# Reading an antibody interface, one design at a time

A glutamate at the end of a helix is the landmark of this site, met in the starting model by several residues of an antibody's heavy chain. It belongs to the target, a primosomal protein N' 3' DNA-binding domain-containing protein from Aspergillaceae. All structures and binding effects described here are computed predictions, not measurements.

Target sequence: MTYNLSIEVFGPGDSPTHRSHWGFMINKPGNLEFGDLLQVEVIDSDRLWYGFAPRYATKIIDKAAVGMCKIADLTSQQRHDVIKVIEKVPAPRDSIGRCQDWTFDALLSLEIEELVPSGTSEFWKGMIGRPAREVAAACGTKWTAF

Starting antibody Fv: VH: QVQLQESGPGLVKPSETLSLTCTVSGFSVRLQNLHWVRQAPGKGLEWLGVIYHSGKTDYNTPFTSRLTISVDTSKNQFSLKLSSVTAADTAVYYCARRLTLSLGHWGQGTLVTVSS VL: EIVLTQSPDFQSVTPKEKVTITCRASQSVDSYLHWYQQKPDQSPKLLIKHASELQSGIPSRFSGSGSGTDFTLTINSLEAEDAATYYCQQSDSDLYTFGQGTKLEIK

Folding the sequences together gives this model.
């Protein structure tokens, strides 16, 4: 059947030093309770190193979650392909890149495989560093507020 | 529509470097995951390696010391260099594009003969 | 290295009959097993991706099945133009491999 692929946004991201966290959320249409979150998390705060940290069958809405922006519809095979592509995108290990930068790299990889629409990676590149409220406004009708 | 076309010399002397170019049309080489595959006369397909859109490469184990795959974005081309060739490297060489984790677009192939 | 072993290496078949070609992987490749057809003096052509997804423009007499380590390509009601060499290929590993090939000839 089909799944929704979205970028989920955590935290308000209102200052340059406190960006929102981004992750990919895969859920069945109409299920806002549980989904699969594909993301990176800090594994060494002194070096600002990230590691791939998927969370399957996890709660979509929590205190930190601001909303999510739908970016694609996926078949069951495409869901598997998305996971396989994303897990191979290197997590930041240069002490500079953060989760939003990784999300852009992952979106580019997905776009090249035609798993997300043309233009998706460029749109999200333009959103890096912006507050969640601006991201939500830019997403328009594809945004689901929590 | 993506199209790929291999080009290069048909004859290479032993111990020299085999150099081939694949010209891509219909898409930018920087937005592709691009592969080389070869086929010795009368034999099966042998995967050589890939260059990813990021510029990273993976090479088949027997070729890691001799193979270089690179991209020239100004010419919309990617290339293969295989050093220290022998008669065993005589083959038809194909370039191919990955889409949805499979090789869906192939060039026509170019025969390279290694002979003195 | 993931080794793909095809069976048979060669088969001579009568038109309109069913042909089955198998591919066995030395370890699981999940659904990342693809089938290619190569006619004499031509480039390989992708027939089936992800074990069972028939490519656009490929006749419906071709089908694929399997997952993990055991995969099958089936040609129902073989036609003369199906004389070719068939290869399986896995993309589960970053290092791709091909089966040794199965050559089909028409009696």
């Amino acid at each position: 059947m089909t799944y929704n692929l979205s970028i989920e946004v955590f935290g308000p991201g209102d200052s340059p030093t406190h960006r929102s966290h981004w992750g990919f959320m895969i859920n069945k249409p109409g299920n806002l309770e549980f989904g699969d979150l594909l993301q990176v998390e800090v594994i060494d705060s002194d070096r600002l190193w990230y590691g791939f940290a998927p969370r399957y069958a996890t709660k979509i809405i929590d205190k930190a979650a601001v909303g999510m922006c739908k970016i694609a519809d996926l078949t069951s095979q495409q869901r598997h392909d998305v996971i396989k592509v994303i897990e191979k995108v290197p997590a930041p290990r240069d002490s500079i890149g953060r989760c939003q930068d990784w999300t852009f790299d992952a979106l580019l990889s997905l776009e090249i495989e035609e798993l997300v629409p043309s233009g998706t990676s460029e749109f999200w590149k333009g959103m890096i560093g912006r507050p969640a409220r601006e991201v939500a406004a830019a997403c328009g009708t594809k945004w689901t507020a929590f | 529509q993506v199209q790929l076309q291999e080009s290069g010399p048909g004859l290479v002397k032993p111990s020299e470097t085999l150099s081939l170019t694949c010209t891509v049309s219909g898409f930018s080489v920087r937005l592709q995951n691009l592969h080389w595959v070869r086929q010795a006369p009368g034999k099966g397909l042998e995967w050589l390696g890939v260059i990813y859109h990021s510029g990273k490469t993976d090479y088949n184990t027997p070729f890691t010391s001799r193979l270089t795959i690179s991209v020239d974005t100004s010419k919309n081309q990617f290339s293969l260099k295989l050093s220290s060739v022998t008669a065993a490297d005589t083959a038809v060489y194909y370039c191919a594009r990955r889409l949805t984790l499979s090789l869906g677009h192939w060039g026509q192939g170019t025969l390279v003969t290694v002979s003195s | 290295e993931i080794v793909l072993t095809q069976s048979p290496d060669f088969q001579s078949v009568t038109p309109k009959e069913k042909v089955t070609i198998t591919c066995r992987a030395s370890q699981s490749v999940d659904s990342y097993l693809h089938w290619y057809q190569q006619k004499p003096d031509q480039s390989p052509k992708l027939l089936i991706k992800h074990a069972s997804e028939l490519q656009s423009g490929i006749p419906s007499r071709f089908s694929g099945s399997g997952s993990g380590t055991d995969f099958t390509l089936t040609i129902n009601s073989l036609e003369a133009e199906d004389a070719a060499t068939y290869y399986c290929q896995q993309s589960d590993s970053d290092l791709y491999t091909f089966g040794q090939g199965t050559k089909l000839e028409i009696k």

Numbering runs sequentially along each chain and follows no antibody scheme. The heavy chain faces target Leu108, Ser109, Ile112, Glu114 and the landmark, Glu113. The light chain faces a helical stretch from target Gln77 to Lys88. Each design is made from, and compared with, the baseline: the best design so far.

## Light S31Y

Q: What happens when a small serine in CDR-L1 becomes tyrosine?

A: The design is far inferior by the score. Light Ser31 only grazes target Gln77 and His80, yet with tyrosine the complex cannot be modelled confidently. The ring may be too bulky here, though no contacts confirm this.

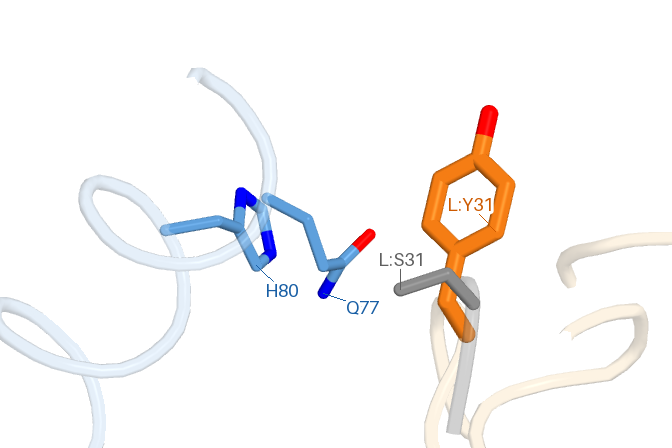
Light S31Y, with the old side chain in gray, the new one in orange, and target Gln77 and His80 in blue. Only one of the repeated predictions is pictured each time, with dashes for its possible hydrogen bonds; a bond that most other predictions lack is treated as absent in the text.

## Light Y32Q

Q: How does glutamine compare with the tyrosine next along CDR-L1?

A: By the score, it is far inferior. Light Tyr32 rests against target His80 and Lys84 and hydrogen-bonds to Asp81. Glutamine yields no reliable binding arrangement. It can form hydrogen bonds, but probably cannot replace the ring's broad surface and reach.

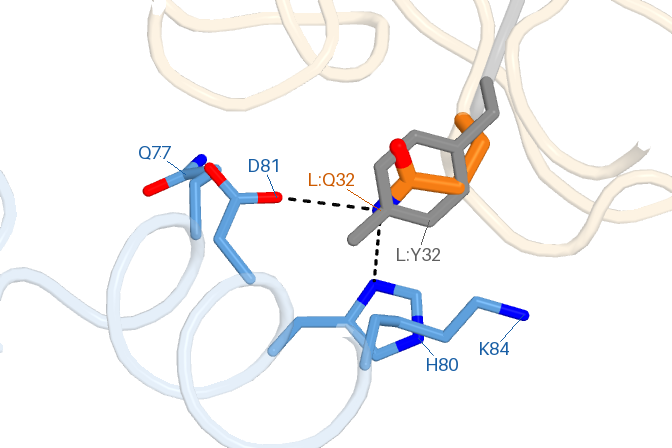
Light Y32Q beside target Gln77, His80, Asp81 and Lys84.

## Heavy H53L/R98H

Q: What follows from leucine in CDR-H2 together with histidine in CDR-H3?

A: This pair scores as far inferior. In the baseline, heavy His53 lies against target Leu108 and Ile112 and hydrogen-bonds to Ser109, while heavy Arg98 forms a salt bridge with target Glu113. Leucine has no polar group, and histidine is shorter than arginine and mostly uncharged. The variant's placement is uncertain, and neither mutation can be blamed alone.

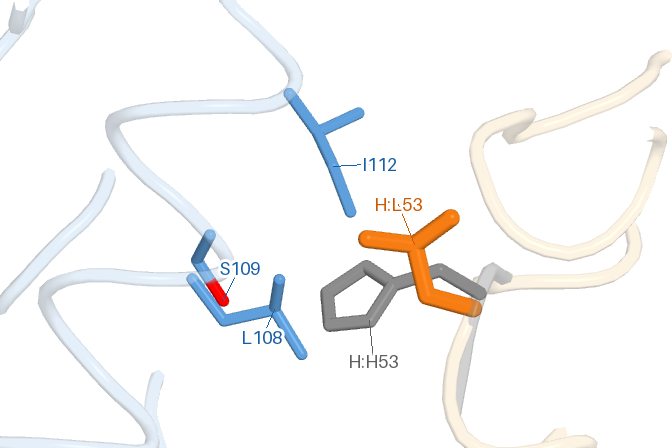
Heavy H53L, laid onto the earlier design's pose, with target Leu108, Ser109 and Ile112.

## Light S31M/Y32H

Q: How does CDR-L1 fare with methionine and histidine side by side?

A: The result is far inferior by the score. No dependable model shows what replaces light Ser31's glancing contact or light Tyr32's bond to target Asp81. Histidine's smaller ring may not span the same distance, but methionine could also be responsible.

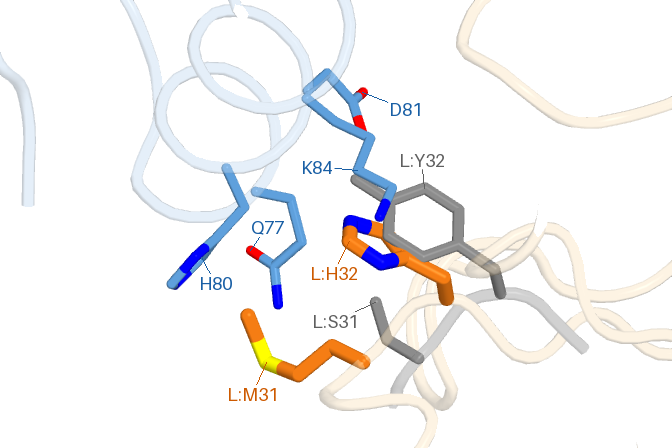
Light S31M/Y32H near target Gln77, His80, Asp81 and Lys84.

## Heavy H53V

Q: What does valine do in place of the CDR-H2 histidine?

A: It makes the design far inferior by the score, with no convincing fit to the target. Valine might seem suited to target Leu108 and Ile112, but it is short and cannot hydrogen-bond to Ser109. This single mutation suggests that histidine's combination of flat surface and polarity matters.

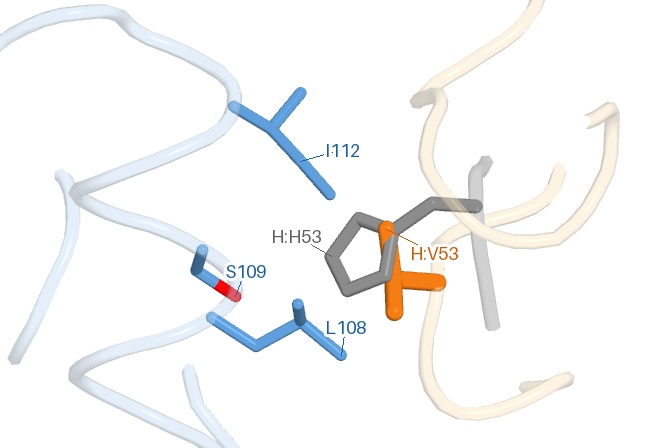
Heavy H53V with target Leu108, Ser109 and Ile112.

## Heavy T100N

Q: What comes of exchanging threonine for asparagine in CDR-H3?

A: The design is superior by the score and becomes the baseline. Heavy Thr100 hydrogen-bonds to target Glu113 through its backbone. Asparagine keeps that bond, and its side chain also reaches the glutamate's backbone, a plausible source of the gain. Nearby, heavy Leu101 shifts its packing from target Lys84 to Glu113, and heavy Arg97 loses its salt bridge with target Glu114.

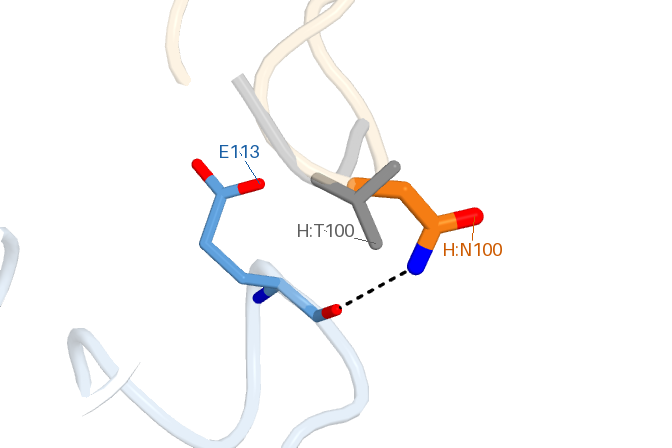
Heavy T100N beside target Glu113.

## Heavy L31F / light D92Y

Q: What is the effect of adding aromatic rings to CDR-H1 and CDR-L3?

A: By the score, the combination is inferior. Heavy Phe31 packs against target Leu108 and Ile112, which leucine only brushed. Light Tyr92 keeps the backbone hydrogen bond to target Lys84 but forfeits aspartate's salt bridge, and light Tyr32 loses a bond to the backbone of target Asp81. The polar losses may outweigh the added packing, although the mutations are not tested separately.

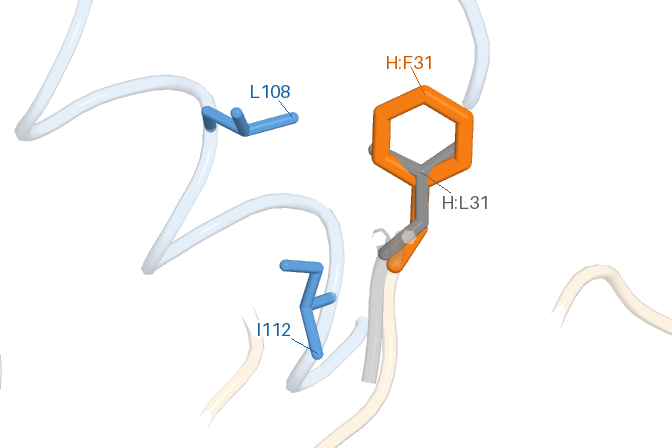
Heavy L31F with target Leu108 and Ile112.

## Light Y32N

Q: How does asparagine serve in place of the CDR-L1 tyrosine?

A: It proves far inferior by the score. The baseline's light Tyr32 bonds to the side chain and backbone of target Asp81 and leans on Lys84. Asparagine gives no trustworthy complex, and is probably too small to fill those roles together.

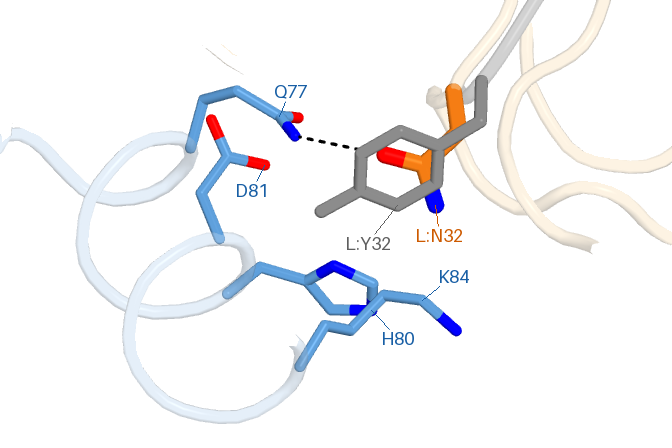
Light Y32N among target Gln77, His80, Asp81 and Lys84.

## Heavy N33D

Q: What happens when a CDR-H1 amide becomes an acid of similar shape?

A: The score marks this design as inferior. Heavy Asn33 hydrogen-bonds to target Glu113, whereas aspartate puts a negative charge beside that negative side chain. Repulsion is the likely cost, and renewed packing of heavy Leu101 against target Lys84 does not make up for it.

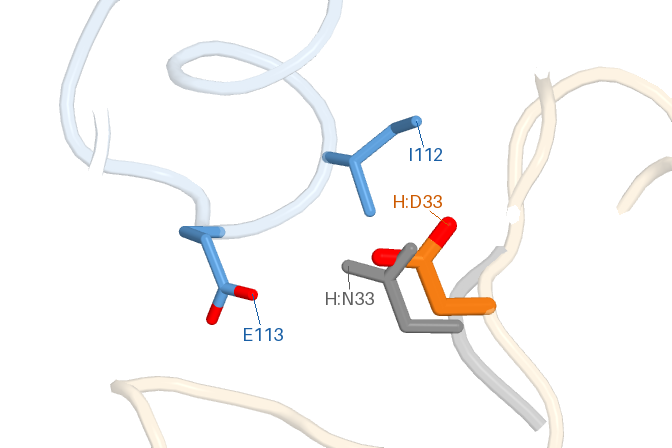
Heavy N33D near target Ile112 and Glu113.

## Light Y32T

Q: Where does a design with threonine for the CDR-L1 tyrosine stand?

A: It is inferior by the score. Light Thr32 merely skims target His80, giving up tyrosine's contacts with Asp81 and Lys84. Light His50 picks up a hydrogen bond to target Asp81, but other losses spread: light Ser31's bond to target Gln77, light Asp92's backbone bond to target Lys84, and heavy Leu101's packing against target Glu113. Tyrosine seems to help seat its neighbours.

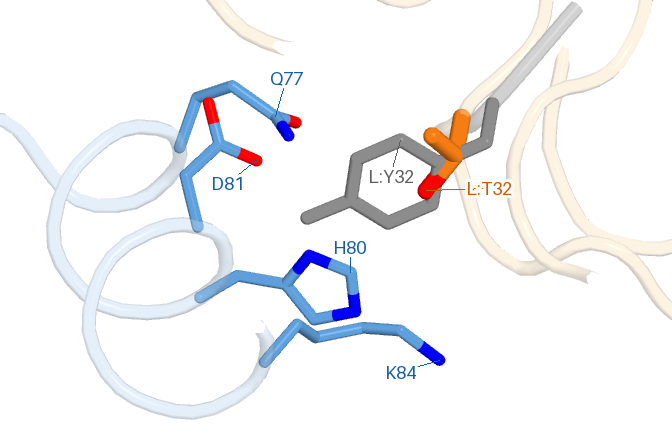
Light Y32T with target Gln77, His80, Asp81 and Lys84.

## Heavy S54T/L99A

Q: What results from adding a methyl group in CDR-H2 while trimming a CDR-H3 leucine?

A: The pair is superior by the score, and both mutations join heavy T100N in the baseline. Neither serine nor threonine at heavy position 54 touches the target steadily here. Heavy Ala99 retains leucine's packing against target Glu114 but not Glu113.

Elsewhere, heavy Arg97 regains its salt bridge with target Glu114, heavy Asn100 adds a backbone-to-backbone bond with target Glu113, and light Glu53 meets target Gln77. Light Tyr32 loses its bond to the backbone of target Asp81. A smaller side chain may let CDR-H3 settle differently, but the credit cannot be divided.

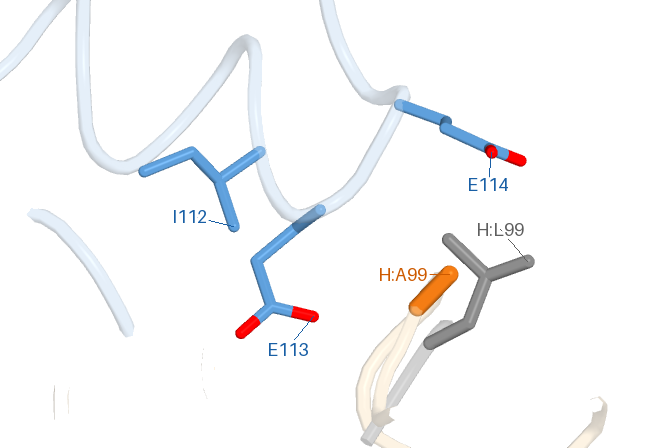
Heavy L99A beside target Ile112, Glu113 and Glu114.

## Heavy L31G / light Y32L

Q: How do glycine in CDR-H1 and leucine in CDR-L1 perform together?

A: They are far inferior by the score, leaving the antibody's position unresolved. Glycine removes the side chain with which heavy Leu31 contacts target Leu108. Light Leu32 offers nonpolar bulk but cannot reproduce tyrosine's hydrogen bond to target Asp81. Either loss could matter.

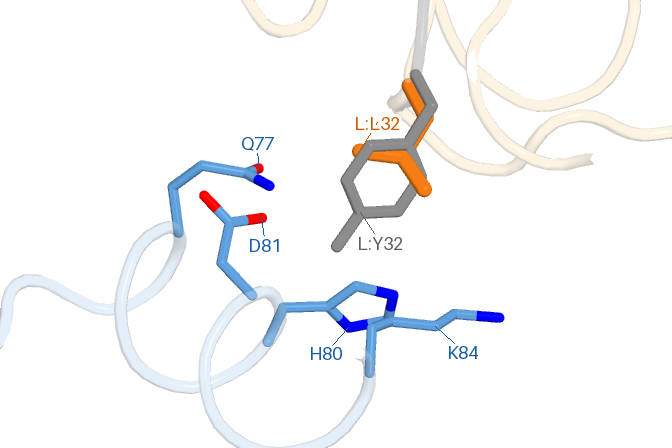
Light Y32L near target Gln77, His80, Asp81 and Lys84.

## Heavy N33H/R98Q

Q: What does histidine in CDR-H1 do alongside glutamine in CDR-H3?

A: This design is superior by the score, so both mutations carry forward. Heavy position 33 trades its hydrogen bond to target Glu113 for packing against Ser109 and Ile112. Heavy Gln98 replaces arginine's salt bridge to target Glu113 with a hydrogen bond and packing.

Heavy Tyr52 now touches and bonds to target Lys88, and heavy His53 bonds to the backbone of target Asp105. Heavy Arg97's salt bridge and heavy Ala99's packing with target Glu114 disappear, as does heavy Asn100's backbone-to-backbone bond. The pair suggests that a neutral partner can satisfy target Glu113.

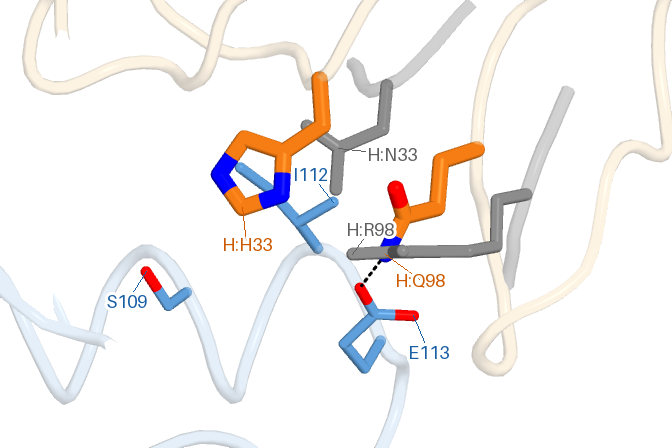
Heavy N33H/R98Q with target Ser109, Ile112 and Glu113.

## Heavy T54S/N100R

Q: What follows when serine returns to CDR-H2 and arginine enters CDR-H3?

A: By the score, the design is far inferior. Heavy Thr54 by now packs against target Pro90 and Asp105, whereas serine hardly reaches Pro90. Heavy Arg100 keeps the backbone bond to target Glu113, forms a salt bridge with Asp81 and contacts Leu115. However, it lacks asparagine's bonds to target Glu114 and the backbone of Glu113.

Heavy His33 and Arg97 gain polar contacts, while heavy Tyr52 leaves target Lys88 and heavy Leu101 stops packing against target Glu113. These mixed changes do not readily explain so large a drop.

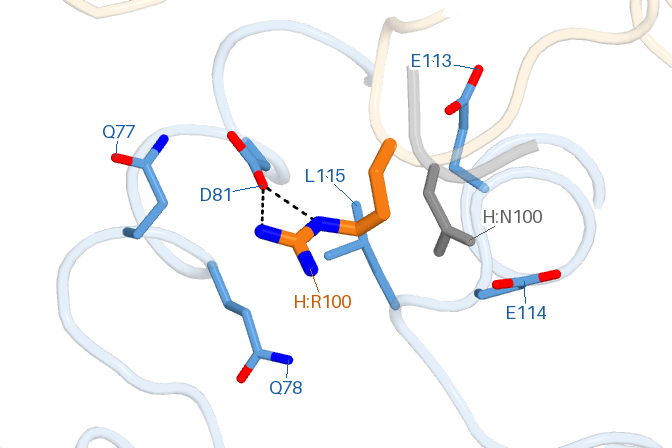
Heavy N100R among target Gln77, Gln78, Asp81, Glu113, Glu114 and Leu115.

## Heavy L31K

Q: How does lysine compare with leucine in CDR-H1?

A: Lysine is superior by the score and enters the baseline. It preserves the packing against target Leu108 and adds a salt bridge with Glu122. Its hydrocarbon stem and charged tip appear to suit a nonpolar patch bordered by an acid. The gain comes even though heavy His33 loses contact with target Ser109, and heavy Tyr52 with target Lys88.

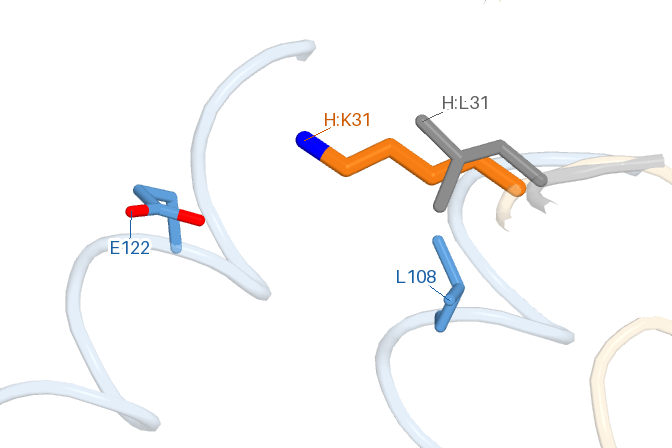
Heavy L31K beside target Leu108 and Glu122.

## The resulting antibody

The best design overall carries heavy L31K/N33H/S54T/R98Q/L99A/T100N and an unchanged light chain. It is far superior to the start by the score, and its interface is confidently predicted.

Final sequence: VH: QVQLQESGPGLVKPSETLSLTCTVSGFSVRKQHLHWVRQAPGKGLEWLGVIYHTGKTDYNTPFTSRLTISVDTSKNQFSLKLSSVTAADTAVYYCARQANLSLGHWGQGTLVTVSS VL: EIVLTQSPDFQSVTPKEKVTITCRASQSVDSYLHWYQQKPDQSPKLLIKHASELQSGIPSRFSGSGSGTDFTLTINSLEAEDAATYYCQQSDSDLYTFGQGTKLEIK

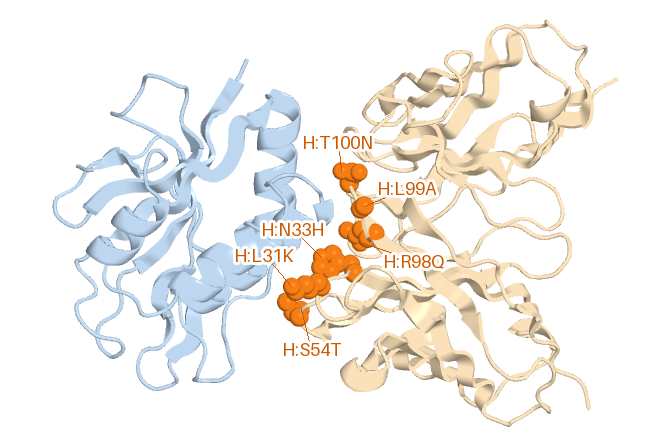
The whole final complex, with the target in pale blue, the antibody in pale orange, and side chains that differ from the start as orange spheres.

## What this target wants

On the light chain, the predictions favor Tyr32, whose ring and hydroxyl engage target His80, Asp81 and Lys84. They also favor a small Ser31, and the best model retains light Asp92 and Asp94 opposite target Lys84 and Lys88.

On the heavy chain, they favor side chains that combine packing with polarity: His53 over target Asp105, Leu108, Ser109 and Ile112, and Lys31 between target Leu108 and Glu122. Around target Glu113 they favor neutral amides, with heavy Leu101 adding packing and a backbone bond. Heavy Asn100 is supported on its own, while heavy His33 with Gln98, and Thr54 with Ala99, are supported only as pairs.

For predicted binding, avoid replacing light Tyr32, enlarging light Ser31, making heavy position 53 aliphatic, or placing an acid beside target Glu113. An added salt bridge is no guarantee of a gain, so weigh it against the contacts it displaces.